Interviewer: The target is a YgjP-like metallopeptidase domain-containing protein from the PVC group, possibly just one domain of it. Its sequence is: MDSLEPQVGVGHRDGDVVYFLGRACRLSVTHSVWKRVRLEADVLHVSLAHDTDSQRVRRLVDEWFVRQAREALPHCFAEAVARHGWRLRHARVPLVLRAPGQPCGLRLTVRPMRSRWGSCSMDGHVTLSAELVRLPQRLVEYVAVHELCHLVHHNHSAAFYFQVATCLPDWRQRRAELRAVAHSQARDKT

The starting design is a 65-residue minibinder: MREAIERALRELPPELARLLRRAMERPPVEGRLPDGSPIAIYYTRDEGVWYFFIFSKGENFIVIA

Backbone model:
């Protein structure tokens, strides 16, 4: 998995743009007796009972994104498995399996991560950064496929990248886009 | 596909069988293998970890121990 080095984000204000699975959403920040974050169409509504300080808004939005990541990323990962998993049929993966010929059990944790988009342990435990939920689904798919290919090839060898290319012929473009996003986040100081 | 799921429910350790039953409370993510046969992925969360149960019919398959 390519290394991710996100910077601590700046605060959020009314009218700022954030991204949910690559879709632009405009923040609408209001005062309300209720502290609430909800997405309607392309507007992310954020209400606070008191001070709408930009850092407090940022924290509420970040918490909301983590919650979305925990719902959306397991689904995106399952779609990657459904679409590409057959290419891993020759892998000997140390998964939670008790009998030959039984369904395999893949494990996934979704959590905030600062240095990487994802990882895969020797025993098949995949971890995905919650930050992926901000990215277009095609980039999320790339990260998922990258980590799934580690079930076959533990190192970033030529064989590993050949497997990635078999799943996603355009993987170099997706990797370049992902690296550009990481660079942009480091410079997003608005 | 149903036969593989029923076998898994009988043969998995009880804690995994429970998770599979819980995962089945939602519809699976579905796909097709190159030969057209179906693939189904059930998944559920337990204590912050997502478990995936992958079933296919007609192909020896993705992760085999």
């Amino acid at each position: 998995m390519d290394s991710l080095e996100p910077q601590v984000g700046v605060g959020h204000r009314d009218g700022d743009v954030v991204y949910f699975l690559g879709r632009a959403c405009r923040l609408s920040v209001t005062h309300s007796v209720w502290k609430r974050v909800r997405l309607e169409a392309d507007v992310l509504h954020v209400s606070l009972a008191h001070d709408t300080d930009s850092q407090r808004v940022r924290r509420l939005v970040d918490e909301w994104f983590v919650r979305q990541a925990r719902e959306a990323l397991p689904h995106c990962f399952a779609e990657a498995v459904a679409r590409h998993g057959w290419r891993l049929r020759h892998a000997r993966v140390p998964l939670v399996l008790r009998a030959p010929g039984q369904p395999c059990g893949l494990r996934l944790t979704v959590r905030p991560m600062r240095s990487r988009w994802g990882s895969c342990s020797m025993d098949g435990h995949v971890t995905l950064s919650a930050e992926l939920v901000r990215l277009p689904q095609r980039l999320v798919e790339y990260v998922a496929v990258h980590e799934l290919c580690h079930l076959v090839h533990h190192n970033h060898s030529a064989a590993f990248y050949f497997q990635v290319a078999t799943c996603l012929p355009d993987w170099r473009q997706r990797r370049a886009e992902l690296r550009a996003v990481a660079h942009s986040q480091a410079r997003d100081k608005t | 596909m149903r036969e593989a799921i029923e076998r898994a429910l009988r043969e998995l350790p009880p804690e995994l069988a429970r998770l599979l039953r819980r995962a089945m409370e939602r519809p699976p993510v579905e796909g097709r293998l190159p030969d057209g046969s179906p693939i189904a992925i059930y998944y559920t969360r337990d204590e912050g970890v997502w478990y995936f149960f992958i079933f296919s019919k007609g192909e020896n398959f993705i992760v085999i121990a």

Where is the site?

Designer: It spans a helical face running from target P74 to W86, the loops that follow, and a strand containing R107 and L108. Structures and outcomes here are computed, not measured: each shift in binding is a model's assessment of that variant's interface.

Interviewer: What happens when the binder takes P34T and F55W?

Designer: Loop residue P34 rests on target W86, while strand residue F55 has no lasting contact. Predicted affinity falls, and the model cannot place the binder reliably. Losing proline's rigidity or adding tryptophan's bulk could be responsible.

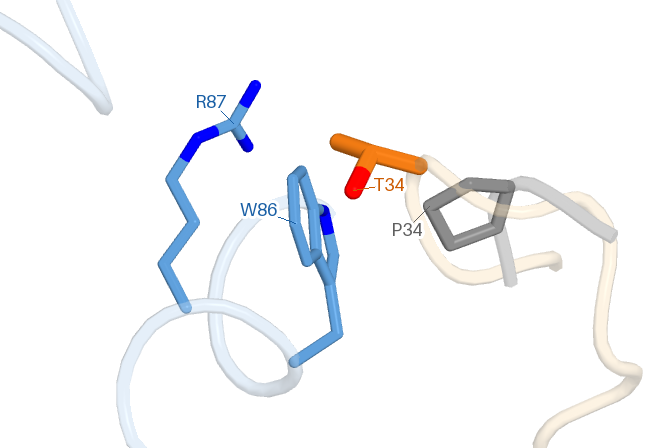
Binder P34T near target W86 and R87, with the old side chain gray, the new one orange and target residues blue. Dashes in these pictures mark polar contacts in a single prediction; a bond that most other predictions lack is treated as absent in the text.

Interviewer: And I39V with V49E?

Designer: I39, in the binder's second strand, grazes target A82; V49, in the third, lies against R107 and H125. The variant comes out behind in the prediction, with no dependable pose. Glutamate might seem a good partner for arginine, but it sacrifices valine's preference for strands. We keep the starting design.

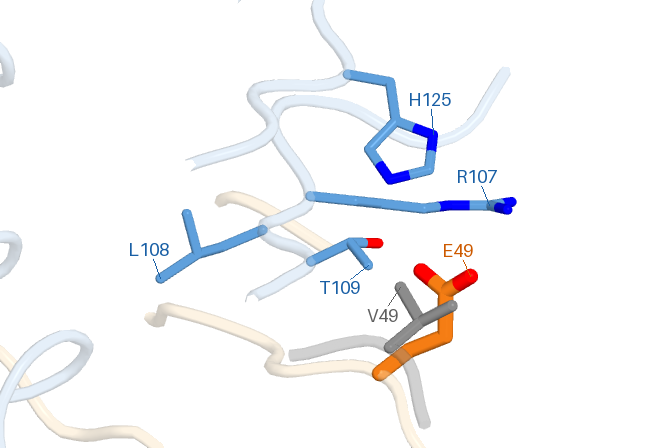
Binder V49E beside target R107, L108, T109 and H125.

Interviewer: What about E30R and N60D?

Designer: E30, in the first strand, brushes target A82, and loop residue N60 has no regular partner. The pair is predicted to be harmless, but is not kept. R30 still brushes A82 and D60 stays free, although binder F61 now meets target G85. These charges probably sit too peripherally to matter.

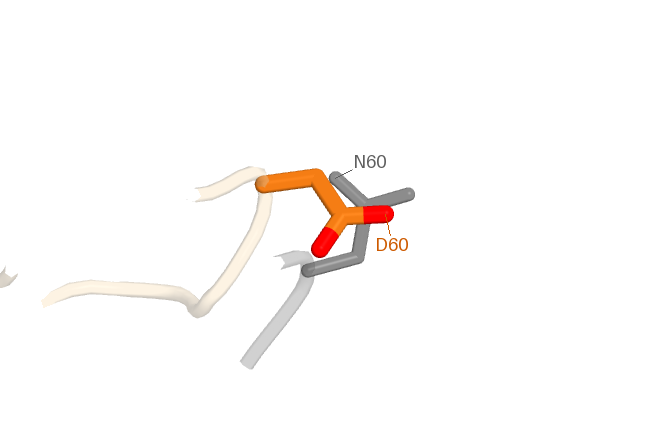
Binder N60D, with no target residue close enough to draw.

Interviewer: How does I39V fare alongside I64N?

Designer: I39 only skims target A82, and I64, in the binder's tail, holds no steady contact. Predicted affinity rises sharply, making this the running best. V39 loses its contact, while N64 lightly touches target A91 and R92. A polar residue may suit an exposed tail, but such faint contacts hardly explain the gain, and neither change is isolated.

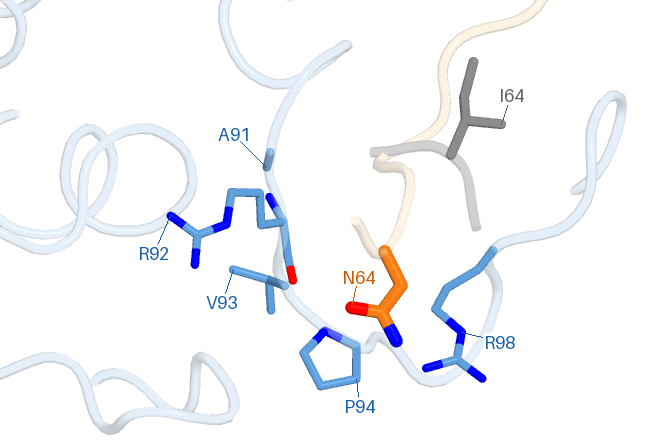
Binder I64N near target A91, R92, V93, P94 and R98.

Interviewer: From there, N60P and I62L?

Designer: In the running best, N60 grazes target R89 and I62 sits against L106. This is a predicted gain, and both carry forward. P60 makes no lasting contact, while L62 lies on target L95. Proline may stiffen the loop as leucine finds a different hydrophobic partner.

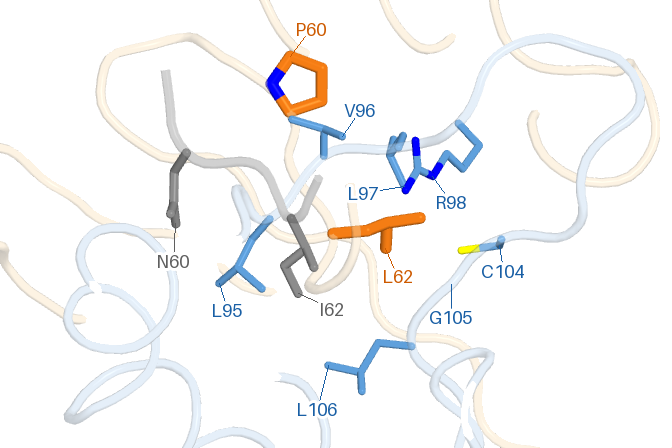
Binder I62L and N60P, with target residues including L95 and L106.

Interviewer: What do F52K and N64T do?

Designer: F52, in the third strand, nestles among target P74, F77, A78, L106 and L108, and shares a backbone hydrogen bond with L106. N64 now skims V93, L95, V96 and R98. The combination is computed to be strongly unfavorable, leaving the pose uncertain. Putting a charge into that hydrophobic patch is the likely problem, though N64T could contribute.

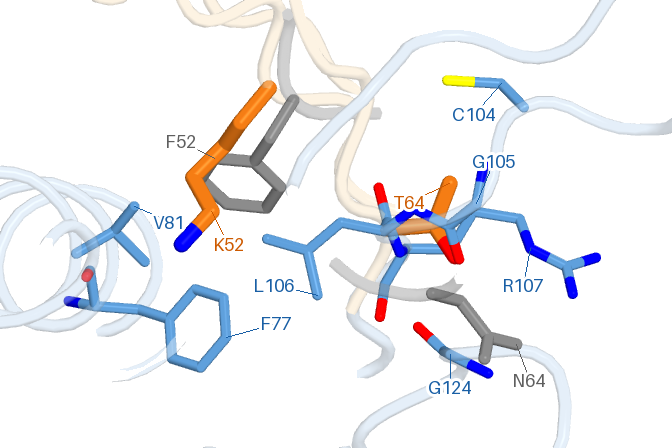
Binder F52K and N64T, with target residues including F77, V81 and L106.

Interviewer: And F61Y with L62I?

Designer: Both old loop residues lean on target L95. Predicted affinity holds about level, so the running best stays. Y61 lies on target G85 and W86 and hydrogen-bonds to the G85 backbone, I62 only grazes L95 and V96, and binder Y51 reaches target C104. New contacts may simply offset lost packing.

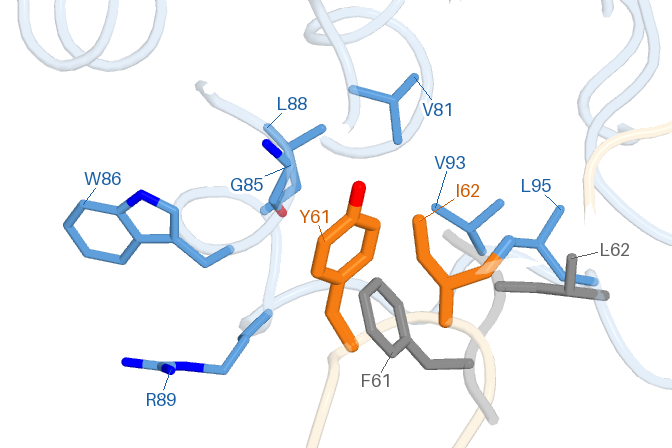
Binder F61Y and L62I, with target residues including G85, W86 and L95.

Interviewer: How about L12I and F52W?

Designer: Loop residue L12 touches target L97, and F52 fills the patch between the target's helix and strand. The variant comes out far behind in the prediction, without a trustworthy pose. Tryptophan is aromatic but may be too large there. Together with the lysine result, that suggests both size and polarity matter, though neither substitution appears alone.

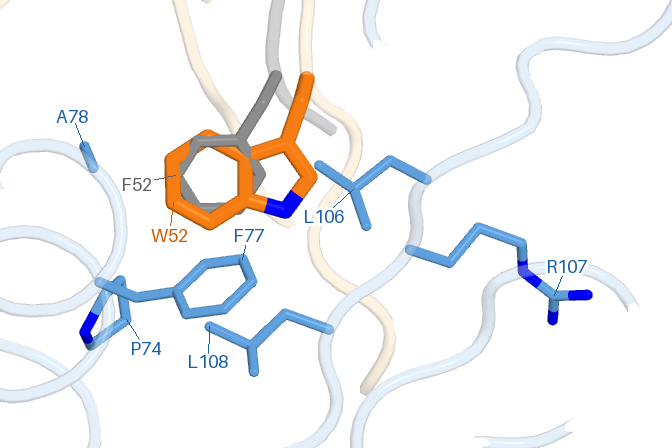
Binder F52W among target P74, F77, A78, L106, R107 and L108.

Interviewer: What follows from I41V and I54A?

Designer: These strand residues face the target helix, I41 against A78, V81 and A82, and I54 against V81. The pair is predicted to be helpful and becomes the running best. V41 keeps the same partners, A54 just brushes V81, and binder V39 now settles on A82. Smaller side chains may let the sheet sit closer to the helix.

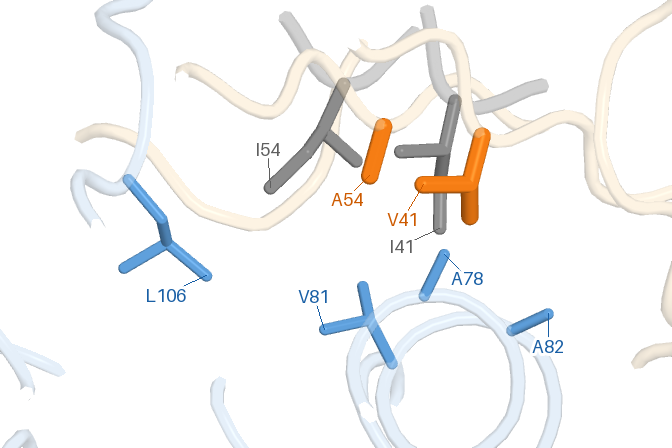
Binder I41V and I54A facing target A78, V81, A82 and L106.

Interviewer: And V49K with F61Y?

Designer: V49 rests on target R107 and H125, and F61 now lies on G85 and W86. The result is a predicted loss. K49 keeps H125 but brings positive charge near R107. Y61 retains G85 and hydrogen-bonds to the V81 backbone, while binder W50 loses its hydrogen bond to the target's R70 backbone. Repulsion is plausible, but the earlier glutamate variant also falls behind, so position 49 may just prefer an uncharged strand former.

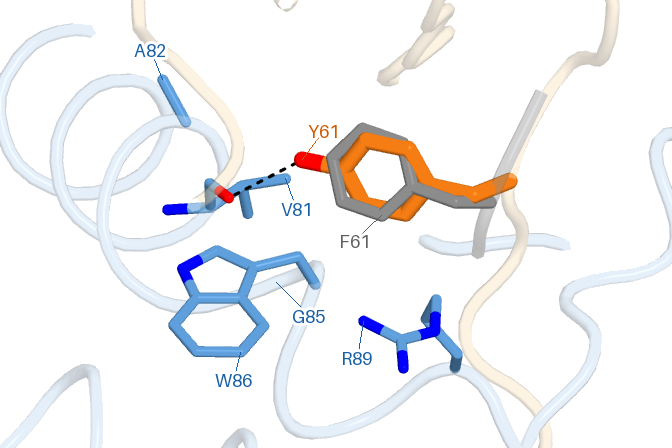
Binder F61Y near target V81, A82, G85, W86 and R89.

Interviewer: What about L12I with Y43F?

Designer: L12 has no steady partner at this stage. Y43, in the second strand, covers target P74, H75 and A78 and hydrogen-bonds to H75. The prediction is essentially unchanged, and neither is kept. I12 stays free, and F43 preserves the packing without the hydrogen bond. Binder V29 gains target H75 and F61 gains R89, while W50 loses its bond to R70. The ring seems to matter more than the hydroxyl.

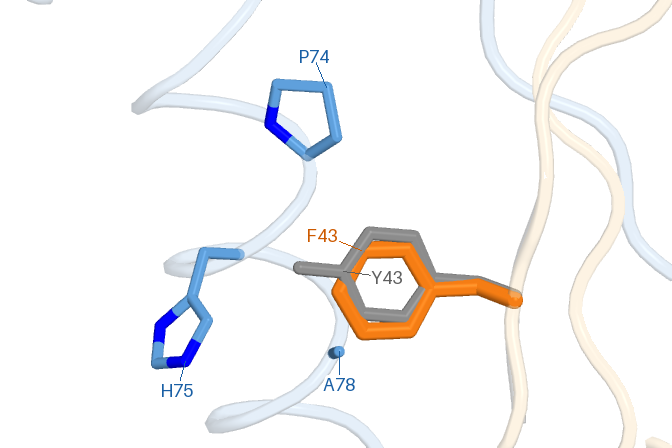
Binder Y43F against target P74, H75 and A78.

Interviewer: And E11Y with F61S?

Designer: E11, in the first helix, has no regular contact; F61 lies on target G85 and W86. The pair is computed to be neutral and is set aside. The binder shifts, with Y11 on target P100, S61 grazing R89, and L12 replacing P13 against target L97. The ring at 61 may be dispensable, or the new contacts may compensate.

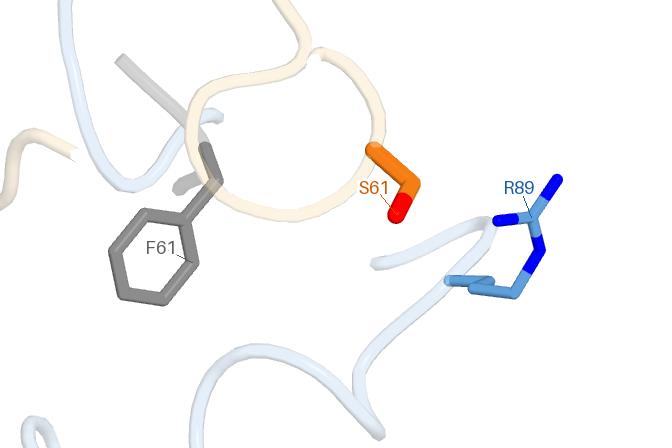
Binder F61S near target R89.

Interviewer: How do E11H and E59V compare?

Designer: Neither the helix glutamate nor the loop glutamate holds onto the target in the running best. Predicted affinity hardly moves, so that design stands. H11 and V59 find no stable partners either, which probably explains the indifference.

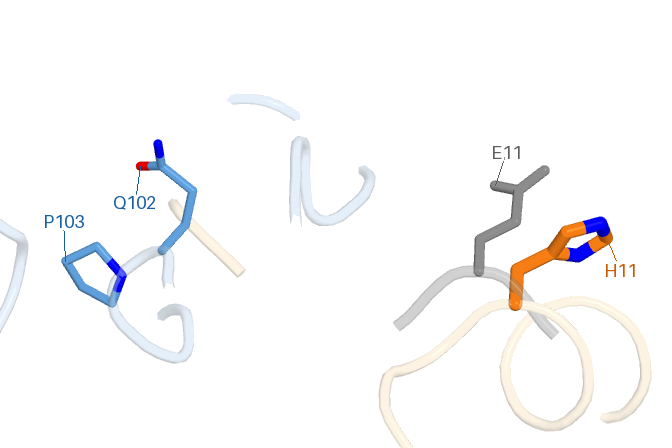
Binder E11H near target Q102 and P103.

Interviewer: What happens with Y43V and N64I?

Designer: Y43 covers target P74, H75 and A78, with its bond to H75, and N64 brushes V93 and R98. This is a large predicted loss. The pose moves: V43 merely grazes A78, and I64 lies on target G105 and L106. Binder P13 loses target L97, and W50 its bond to R70. Valine probably cannot replace the ring, but N64I also undoes part of an earlier gain, so either could be responsible.

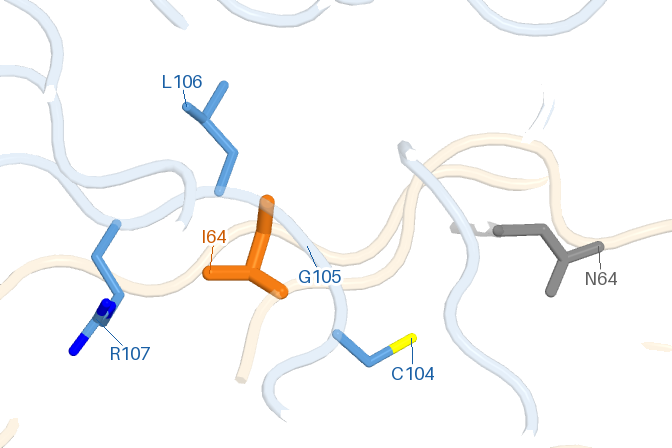
Binder N64I near target C104, G105, L106 and R107.

Interviewer: And G31A with P34F?

Designer: G31, in the first strand, skims target A82, and P34 rests on W86. The variant comes out ahead in the prediction, and both are kept. A31 presses on A82, while F34 has no lasting contact. The binder shifts, bringing its S56, K57 and E59 onto target W86, while P13 leaves L97 and W50 loses the R70 bond. Alanine's methyl may fill a small gap, or removing proline may let the loops resettle.

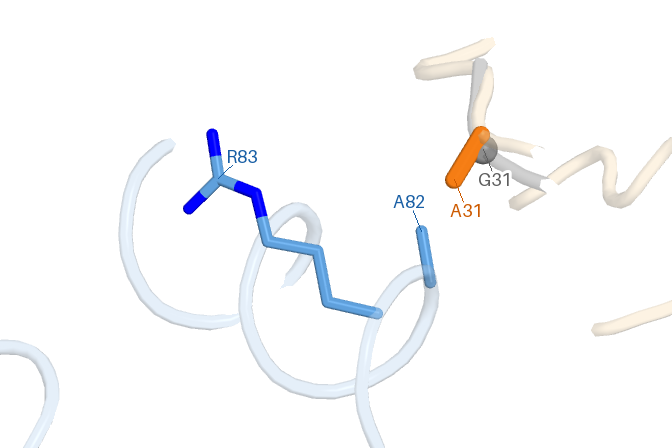
Binder G31A beside target A82 and R83.

Interviewer: Which design is best overall?

Designer: That one, far ahead of the start in the prediction and with a confidently modelled interface. It carries G31A, P34F, I39V, I41V, I54A, N60P, I62L and I64N: MREAIERALRELPPELARLLRRAMERPPVEARLFDGSPVAVYYTRDEGVWYFFAFSKGEPFLVNA

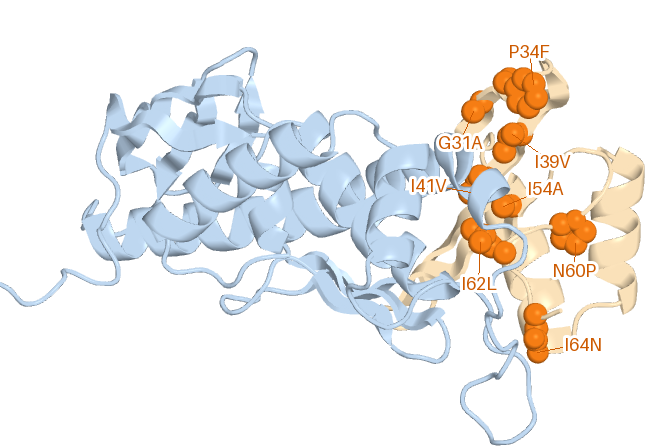
The final complex, with the target pale blue, the binder pale orange and side chains that differ from the start as orange spheres.

Interviewer: So what does this target want from a binder?

Designer: The predictions favor a binder strand paired with the target's, through backbone hydrogen bonds from W50 to L108 and F52 to L106. They favor phenylalanine at binder position 52, an aromatic ring at 43 over target P74 and H75, and valine at 49. Small hydrophobic residues at 31, 39, 41 and 54 appear to suit the helix around target V81 and A82. In the tail, the favored design has L62 on target L88 and N64 bonded backbone to backbone with V93, whereas binder positions 11 and 61 look tolerant.

Since every change comes paired, the cautions are inferences: avoid charge at 49, charge or extra bulk at 52, and losing the ring at 43 while returning isoleucine to 64.